# Shaping a nanobody against a MATH domain

Our target is the MATH domain of Speckle-type POZ protein-like from Xenopus laevis.

Target sequence: KFSYMWTINNFSFCREETGEVLKSSSFSSGPNDKLKWCLRVNPKGLDDESKDYLSLYLLLVSCPKNEVRAKFKFSLLNSKNEETKAMESQRAYRFVQGKDWGFKKYIRRDFLLDEANGLLPDDKLTLYCEV

Starting nanobody, numbered sequentially rather than by an antibody scheme: QVQLVESGGGLVQPGGSLRLSCAASGFTFNYPRDTWVRQAPGKGPEWIATIISETLILYADSTKGRFTISRDNAKNTLYLQMTSLKPEDTALYYCARESHGDVYGESLEYRGPGTQVTVSS

Structure prediction before any mutation:
């Protein structure tokens, strides 16, 4: 079991249109782990149905086996470095190389961009993933 | 009725090139994950490449630099450009198209019957 934190700087200046993606660096559970993962987001949603949302996915980049099954949980870190807006898979999902799983409608953009909610301190969006 | 049909396979000498096509029809979802997979006789399936978006493409180490995945969304066609082909590239090549995995949504996956690529003198 391991976690990864991804901070996207200057989030309000993201120019990605619906369907366009940002991806994190690859990560693993440790230096000897051959499984490589990354996070991907669509700042303006994956498709027209989700254009008002941020979509968030866990992607299996590299796998020495045919598949791996994993549970996962996403959350945001607020200005107090506290987890909020958690969503989790509830069960293990099957990943093969190039397969992603996640939430097409993870969080509404208007909620995320509202400063009163405290999710973009210094215009930084911090995503937290536990695998 | 959804359909994926591969073409462009055949017999080619080592060092040669082939361009595989995968024609898609009948799909009702946008922004799919498109994948090429190959399977050699007596071996399990081997992932080659996935195109998630024009800016997010993943390649297997075994073929990286020699194989290029692309797609033309207007023609609803996925491509695999293969160069510097080797005998070990001999396999049935098939495409797969699937929605991104959504925990709360429906996850759809389809694959074609494949096209044979044989690399031999």
């Amino acid at each position: 079991k391991f976690s990864y934190m991804w901070t996207i700087n200057n989030f309000s200046f993201c120019r990605e249109e619906t369907g366009e993606v940002l991806k994190s660096s690859s990560f693993s559970s440790g230096p000897n782990d051959k499984l490589k993962w990354c996070l991907r987001v669509n700042p303006k949603g994956l498709d027209d149905e989700s254009k008002d949302y941020l979509s968030l996915y866990l992607l299996l980049v590299s796998c020495p086996k045919n598949e791996v099954r994993a549970k996962f949980k996403f959350s945001l870190l607020n200005s107090k470095n506290e987890e909020t807006k958690a969503m989790e898979s509830q069960r293990a999902y099957r990943f093969v190389q190039g397969k992603d799983w996640g939430f097409k409608k993870y969080i509404r953009r208007d909620f995320l961009l509202d400063e009163a909610n405290g999710l973009l301190p210094d215009d930084k969006l911090t995503l937290y993933c536990e695998v | 009725q959804v359909q994926l049909v591969e073409s462009g396979g055949g017999l080619v000498q080592p060092g040669g090139s082939l361009r595989l096509s995968c024609a898609a029809s009948g799909f009702t979802f946008n922004y799919p994950r498109d994948t090429w997979v190959r399977q050699a006789p007596g071996k399990g399936p081997e992932w080659i490449a996935t195109i998630i978006s024009e800016t997010l493409i993943l390649y297997a180490d075994s073929t990286k630099g020699r194989f290029t995945i692309s797609r033309d969304n207007a023609k609803n066609t996925l491509y695999l450009q293969m160069t510097s082909l080797k005998p070990e590239d001999t396999a049935l090549y098939y495409c797969a198209r699937e929605s991104h995995g959504d925990v709360y949504g429906e996850s759809l996956e389809y694959r074609g019957p494949g096209t044979q690529v044989t690399v031999s003198s």

Every structure and every mutation's effect here is inferred from computational prediction, not measured.

## CDR3 and its neighbours

We begin by changing the binder's glycine 101 to tyrosine, in CDR3, and the variant comes out behind in the prediction. The glycine makes backbone hydrogen bonds with the target's Asp100 and Gly102. Tyrosine reaches the target's Lys99 and Trp101 but gives up the Asp100 bond, so backbone pairing may be worth more than the added contact. The starting design remains our baseline.

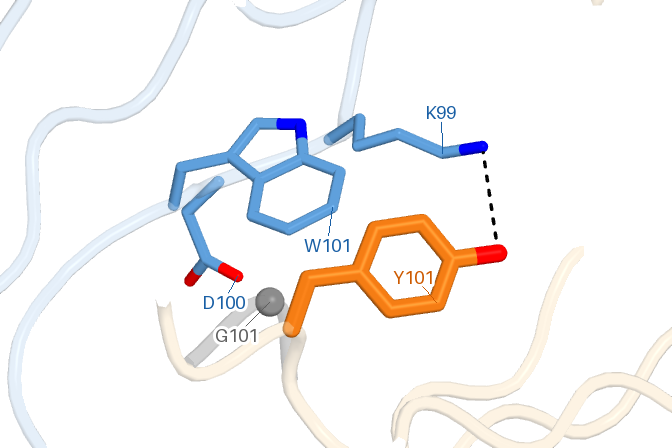
Glycine 101 to tyrosine near target Lys99, Asp100 and Trp101, with the old residue gray, the new orange and the target's blue. In every panel, a dashed line is a polar contact in that particular model; the text goes by what most predictions agree on, which may be fewer bonds.

Now take four mutations together: leucine 58 to isoleucine in CDR2 and, in CDR3, glutamate 98 to aspartate, tyrosine 104 to leucine and serine 107 to glycine. This variant comes out ahead and becomes the baseline. Position 58 trades the target's Leu59 and Val61 for its Gly98. The aspartate preserves a salt bridge to target Lys99, Leu104 still rests on target Phe103, and position 107 loses only glancing contacts. We cannot credit any one mutation.

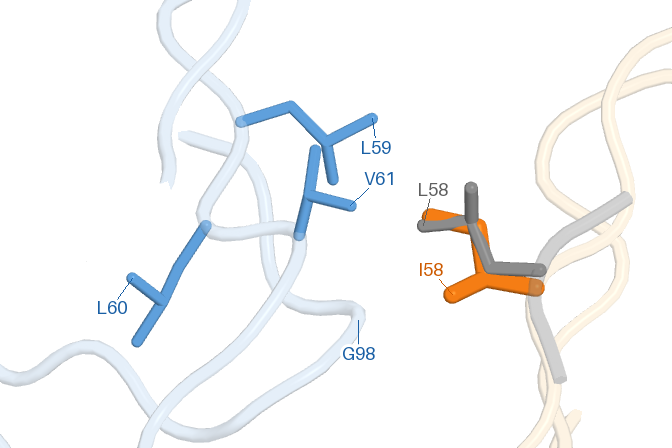
Leucine 58 to isoleucine, with target Leu59, Val61 and Gly98.

What about leucine 104 to glycine? In the prediction, it falls behind. A backbone hydrogen bond to target Tyr93 appears, but the contact with target Phe103 goes. Both tyrosine and leucine cover that ring, which suggests it favors a hydrophobic partner.

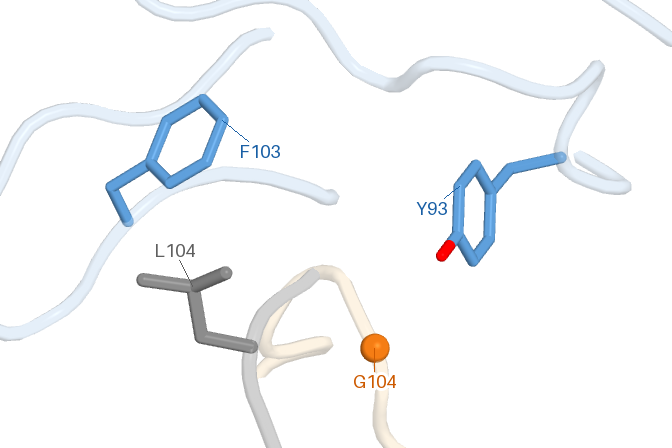
Leucine 104 to glycine, with target Tyr93 and Phe103.

## Around CDR1

Changing arginine 33 to tyrosine, in CDR1, leaves us far behind the baseline. The arginine hydrogen-bonds to the backbone of target Gly98 and lies against target Lys99, despite their shared charge. Its reach and flexibility may matter, but the variant cannot be placed reliably enough to tell.

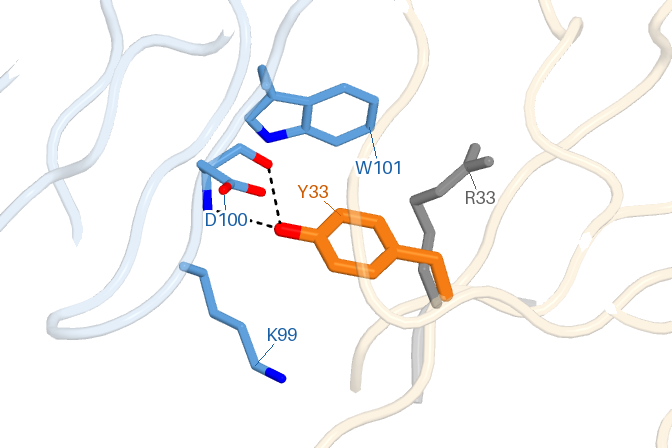
Arginine 33 to tyrosine near target Lys99, Asp100 and Trp101, with the old binder laid onto the new pose.

Next is serine 99 to aspartate, in CDR3, which comes out ahead in the prediction. The serine only grazes target Leu46, while the aspartate sits near target Asp47, where we would expect repulsion. Meanwhile, the binder's Tyr31 releases both target residues, and its Asn30 picks up Asp47 and the backbone of target Asp48. Perhaps that CDR1 rearrangement helps, since the aspartate's own contact does not explain the gain. We carry it forward.

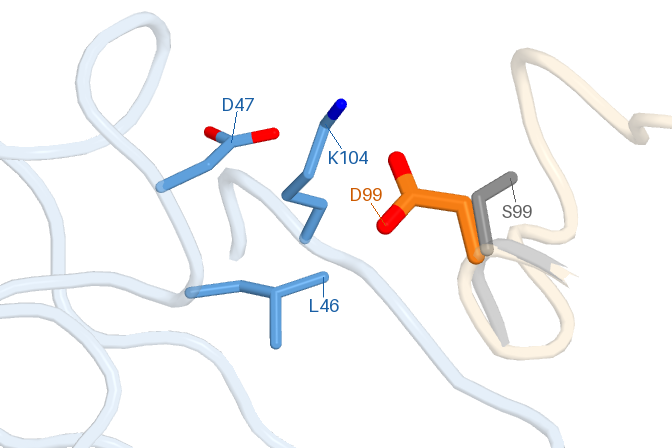
Serine 99 to aspartate, with target Leu46, Asp47 and Lys104.

With asparagine 30 to serine, the prediction comes out about level. Serine loses the hydrogen bond to target Asp48 and hardly reaches Asp47, while the binder's Tyr31 regains target Leu46. The asparagine's contacts therefore look replaceable, although it stays in the baseline.

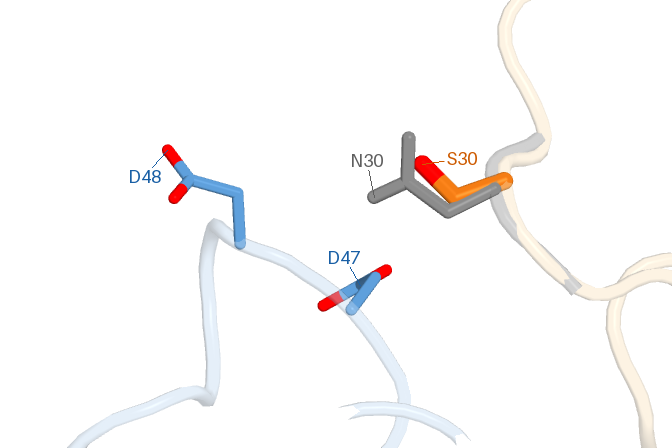
Asparagine 30 to serine, with target Asp47 and Asp48.

## CDR2, CDR3 and the target's strands

We turn to isoleucine 58 to valine, and it comes out far behind. In the current baseline, the isoleucine leans on target Leu59. Valine, one carbon smaller, merely brushes the target's Val61 and Gly98. Leucine also reaches Leu59 in the starting design, so hydrophobic reach is a plausible explanation.

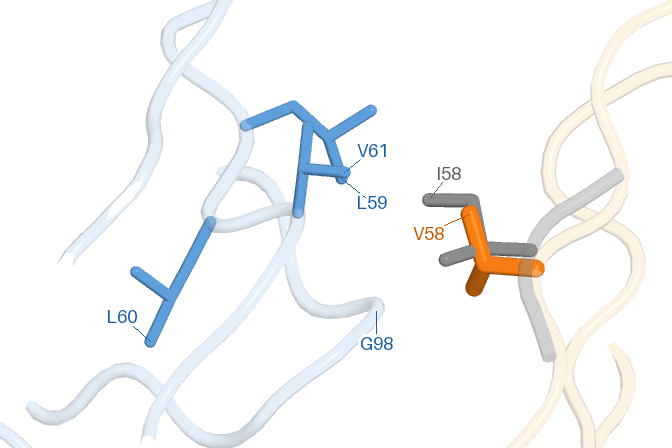
Isoleucine 58 to valine, with target Leu59, Val61 and Gly98.

In CDR3, glycine 105 to alanine comes out ahead in the prediction and joins the baseline. Neither residue keeps any lasting contact with the target. But look next door: the binder's Glu106 now lies against target Tyr93 and hydrogen-bonds to it, and the binder's Tyr31 recovers target Leu46. Alanine restricts the backbone more than glycine does, so it may steady a useful loop shape.

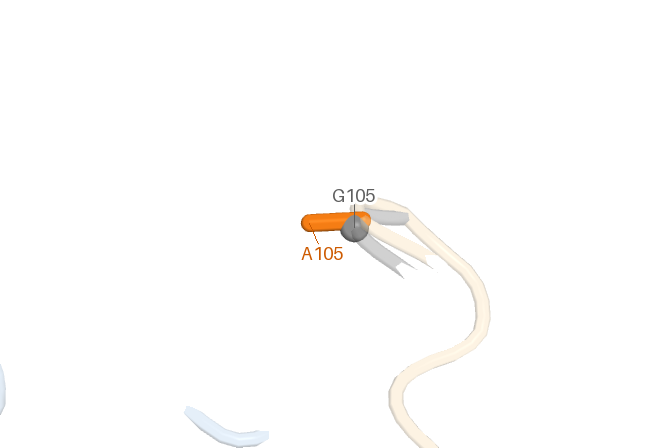
Glycine 105 to alanine, with no target residue close enough to draw.

Now consider isoleucine 52 to arginine, in CDR2. The prediction puts it far behind. Isoleucine sits against the target's Arg40 and Leu59, whereas the variant has no dependable pose. A long, positive side chain probably suits neither a neighbouring arginine nor a hydrophobic leucine.

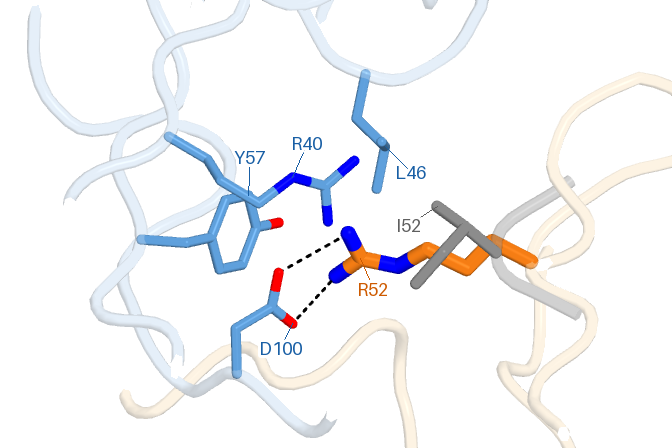
Isoleucine 52 to arginine near target Arg40, Leu46, Tyr57 and Asp100, with the old binder laid onto the new pose.

Glycine 101 to tyrosine returns on our present baseline, and comes out far behind. Again the ring meets the target's Lys99 and Trp101, and again the backbone bond to its Asp100 disappears. CDR1 gains some contacts, but Asn30 and Arg33 lose their hydrogen bonds to the target's backbone. Two backgrounds now suggest that this close backbone pairing leaves little room for a ring.

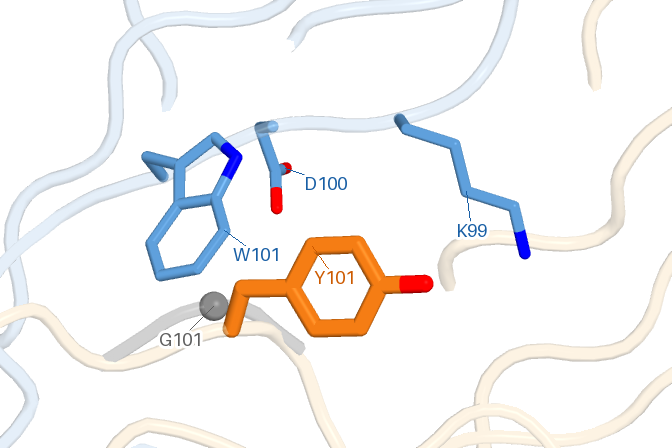
Glycine 101 to tyrosine, with target Lys99, Asp100 and Trp101.

When we change threonine 55 to tryptophan, in CDR2, the variant lands behind. Threonine skims target Val21, and the much larger tryptophan only skims the target's Glu20 and Lys23. The binder's Ser53 also loses contact with Val21, so the bulk seems to disturb a neighbour while adding little.

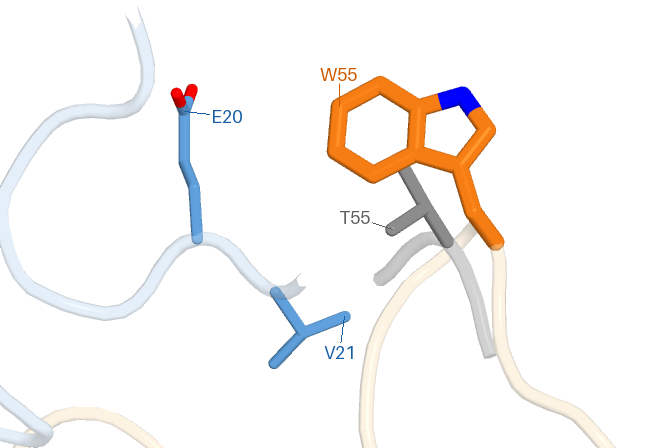
Threonine 55 to tryptophan, with target Glu20 and Val21.

## Across the binding loops

The next variant combines leucine 56 to phenylalanine, histidine 100 to tyrosine, aspartate 102 to serine and glutamate 106 to arginine. It comes out far behind in the prediction. Its placement is uncertain, so we can only see what is at stake. In the baseline, Leu56 covers target Val21 and Lys23, His100 hydrogen-bonds to target Arg40 and Asp100, and Asp102 bonds to the backbone of target Lys104. Glu106 forms a salt bridge with target Arg91, making the charge reversal one suspect among several.

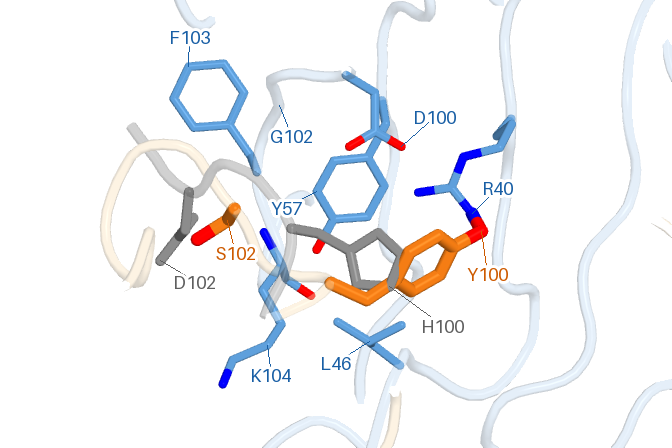
Histidine 100 to tyrosine and aspartate 102 to serine, with target Arg40, Tyr57, Asp100 and Lys104.

Suppose we combine proline 32 to tyrosine, isoleucine 52 to tyrosine, aspartate 102 to serine and leucine 104 to glycine. We end up far behind, without a trustworthy pose. Pro32 has no stable target contact to lose, but the other mutations alter hydrophobic packing and a hydrogen-bonding side chain. We cannot separate their effects.

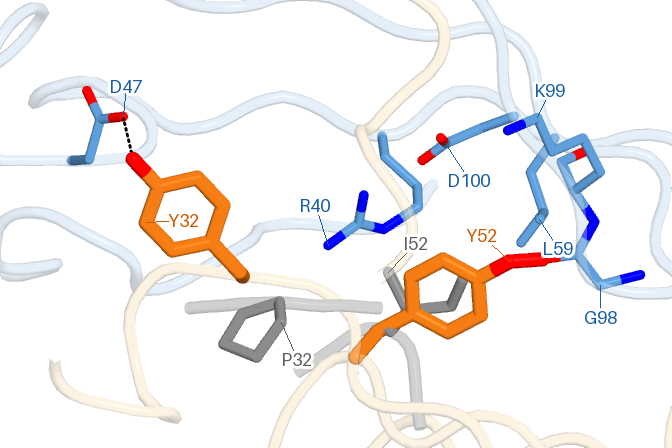
Isoleucine 52 to tyrosine and proline 32 to tyrosine, with target Arg40, Asp47, Leu59 and Asp100.

Another variant carries tyrosine 31 to histidine, aspartate 99 to glutamate, glycine 101 to tyrosine and aspartate 102 to leucine. This too comes out far behind, and its contacts are too uncertain to read. Tyrosine at 101 is unfavorable alone and may contribute, but the other three are not tested individually.

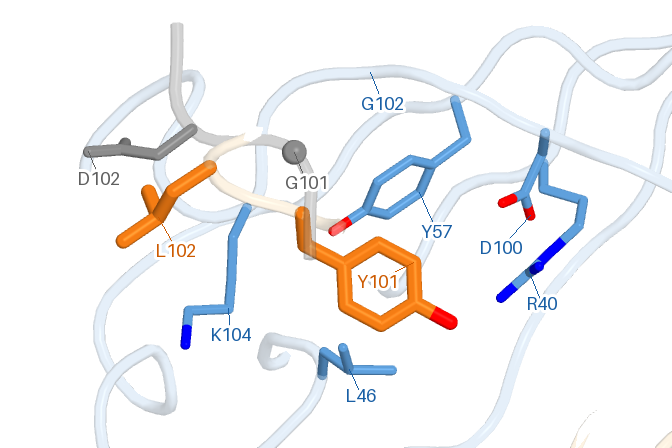
Glycine 101 to tyrosine and aspartate 102 to leucine near target Asp100, Gly102 and Lys104, with the old binder laid onto the new pose.

What does isoleucine 52 to tyrosine do by itself? It falls far behind in the prediction. The baseline's fit against target Arg40 and Leu59 gives way to an unresolved pose. Since neutral tyrosine and charged arginine both fare badly, size or shape may matter here beyond charge.

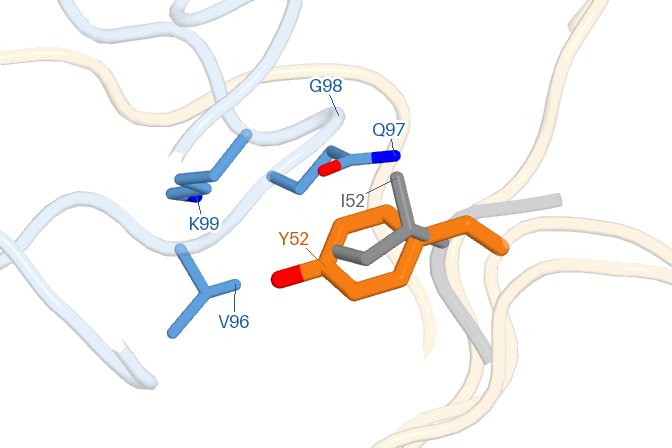
Isoleucine 52 to tyrosine near target Val96 through Lys99, with the old binder laid onto the new pose.

Now join isoleucine 52 to tyrosine with leucine 56 to phenylalanine, aspartate 102 to serine and glutamate 106 to arginine. The prediction places this far behind, with no convincing arrangement on the target. The mutation at 52 could be enough to explain that, and its companions do not rescue it.

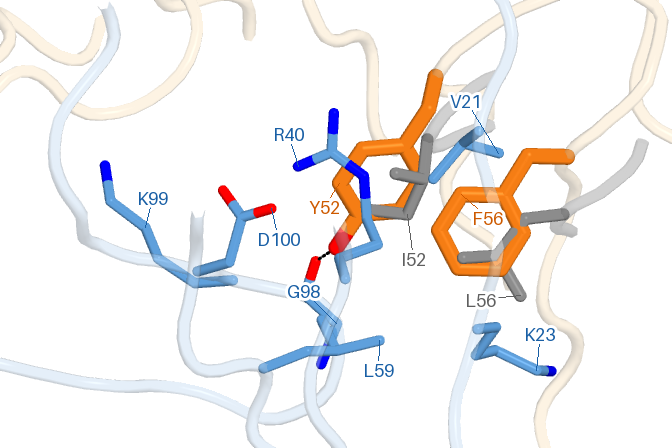
Isoleucine 52 to tyrosine and leucine 56 to phenylalanine, with target Val21, Lys23, Arg40 and Leu59.

Then we have arginine 33 to leucine, histidine 100 to tyrosine, aspartate 102 to leucine and glutamate 106 to tyrosine. Together they come out far behind. Each original side chain hydrogen-bonds to the target, which a leucine side chain cannot do. Lost polar contacts are a reasonable guess, though the pose is too doubtful to confirm it.

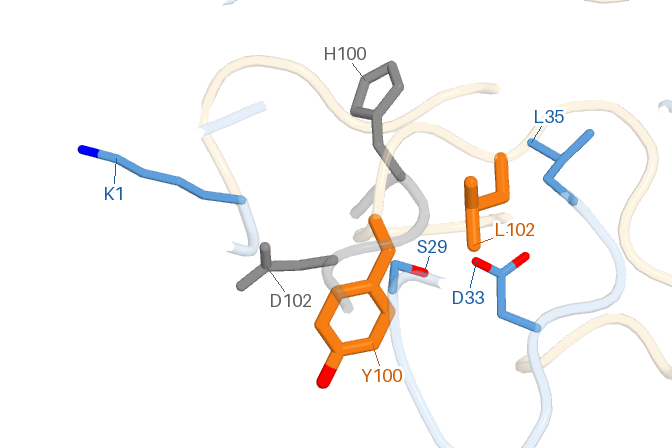
Histidine 100 to tyrosine and aspartate 102 to leucine near target Lys1, Ser29, Asp33 and Leu35, with the old binder laid onto the new pose.

## The whole interface

Our best design is the baseline reached with glycine 105 to alanine. It also carries Ile58, Asp98, Asp99, Leu104 and Gly107, and it comes out far ahead of the start, with a confidently predicted interface.

Final sequence: QVQLVESGGGLVQPGGSLRLSCAASGFTFNYPRDTWVRQAPGKGPEWIATIISETLIIYADSTKGRFTISRDNAKNTLYLQMTSLKPEDTALYYCARDDHGDVLAEGLEYRGPGTQVTVSS

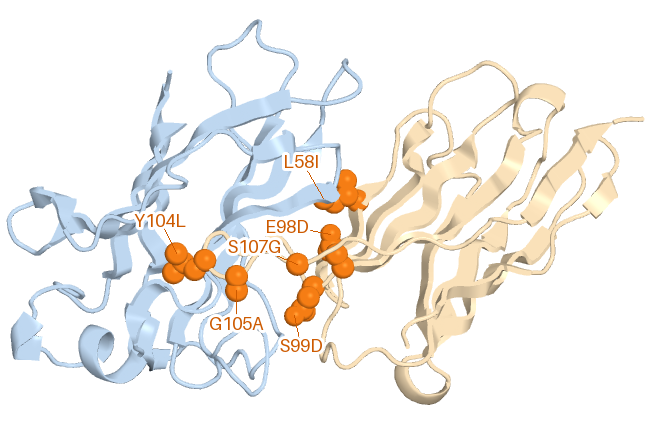
The final complex, with the target pale blue, the binder pale orange and the side chains that differ from the start as orange spheres.

So what does this target want? The predictions favor a CDR3 that pairs with the backbone of the target's Asp100 and Gly102, through the binder's Gly101 and Val103. They favor hydrophobic cover for target Phe103, supplied by Leu104 and by Val103, which is never varied here. Around that core, the binder's Asp98 and Glu106 meet the target's positive Lys99 and Arg91, while its His100 and Asp102 supply hydrogen bonds, although these positions change only in combinations. Asp99 and Ala105 in the binder appear to help indirectly.

Outside CDR3, the predictions favor arginine at 33 to reach the target's backbone, and isoleucines at 52 and 58 against target Leu59, while position 30 tolerates serine. They argue against tyrosine at 33 or 101, larger residues at 52, tryptophan at 55, shortening 58 to valine, stripping the side chain from 104, and replacing several polar contacts at once.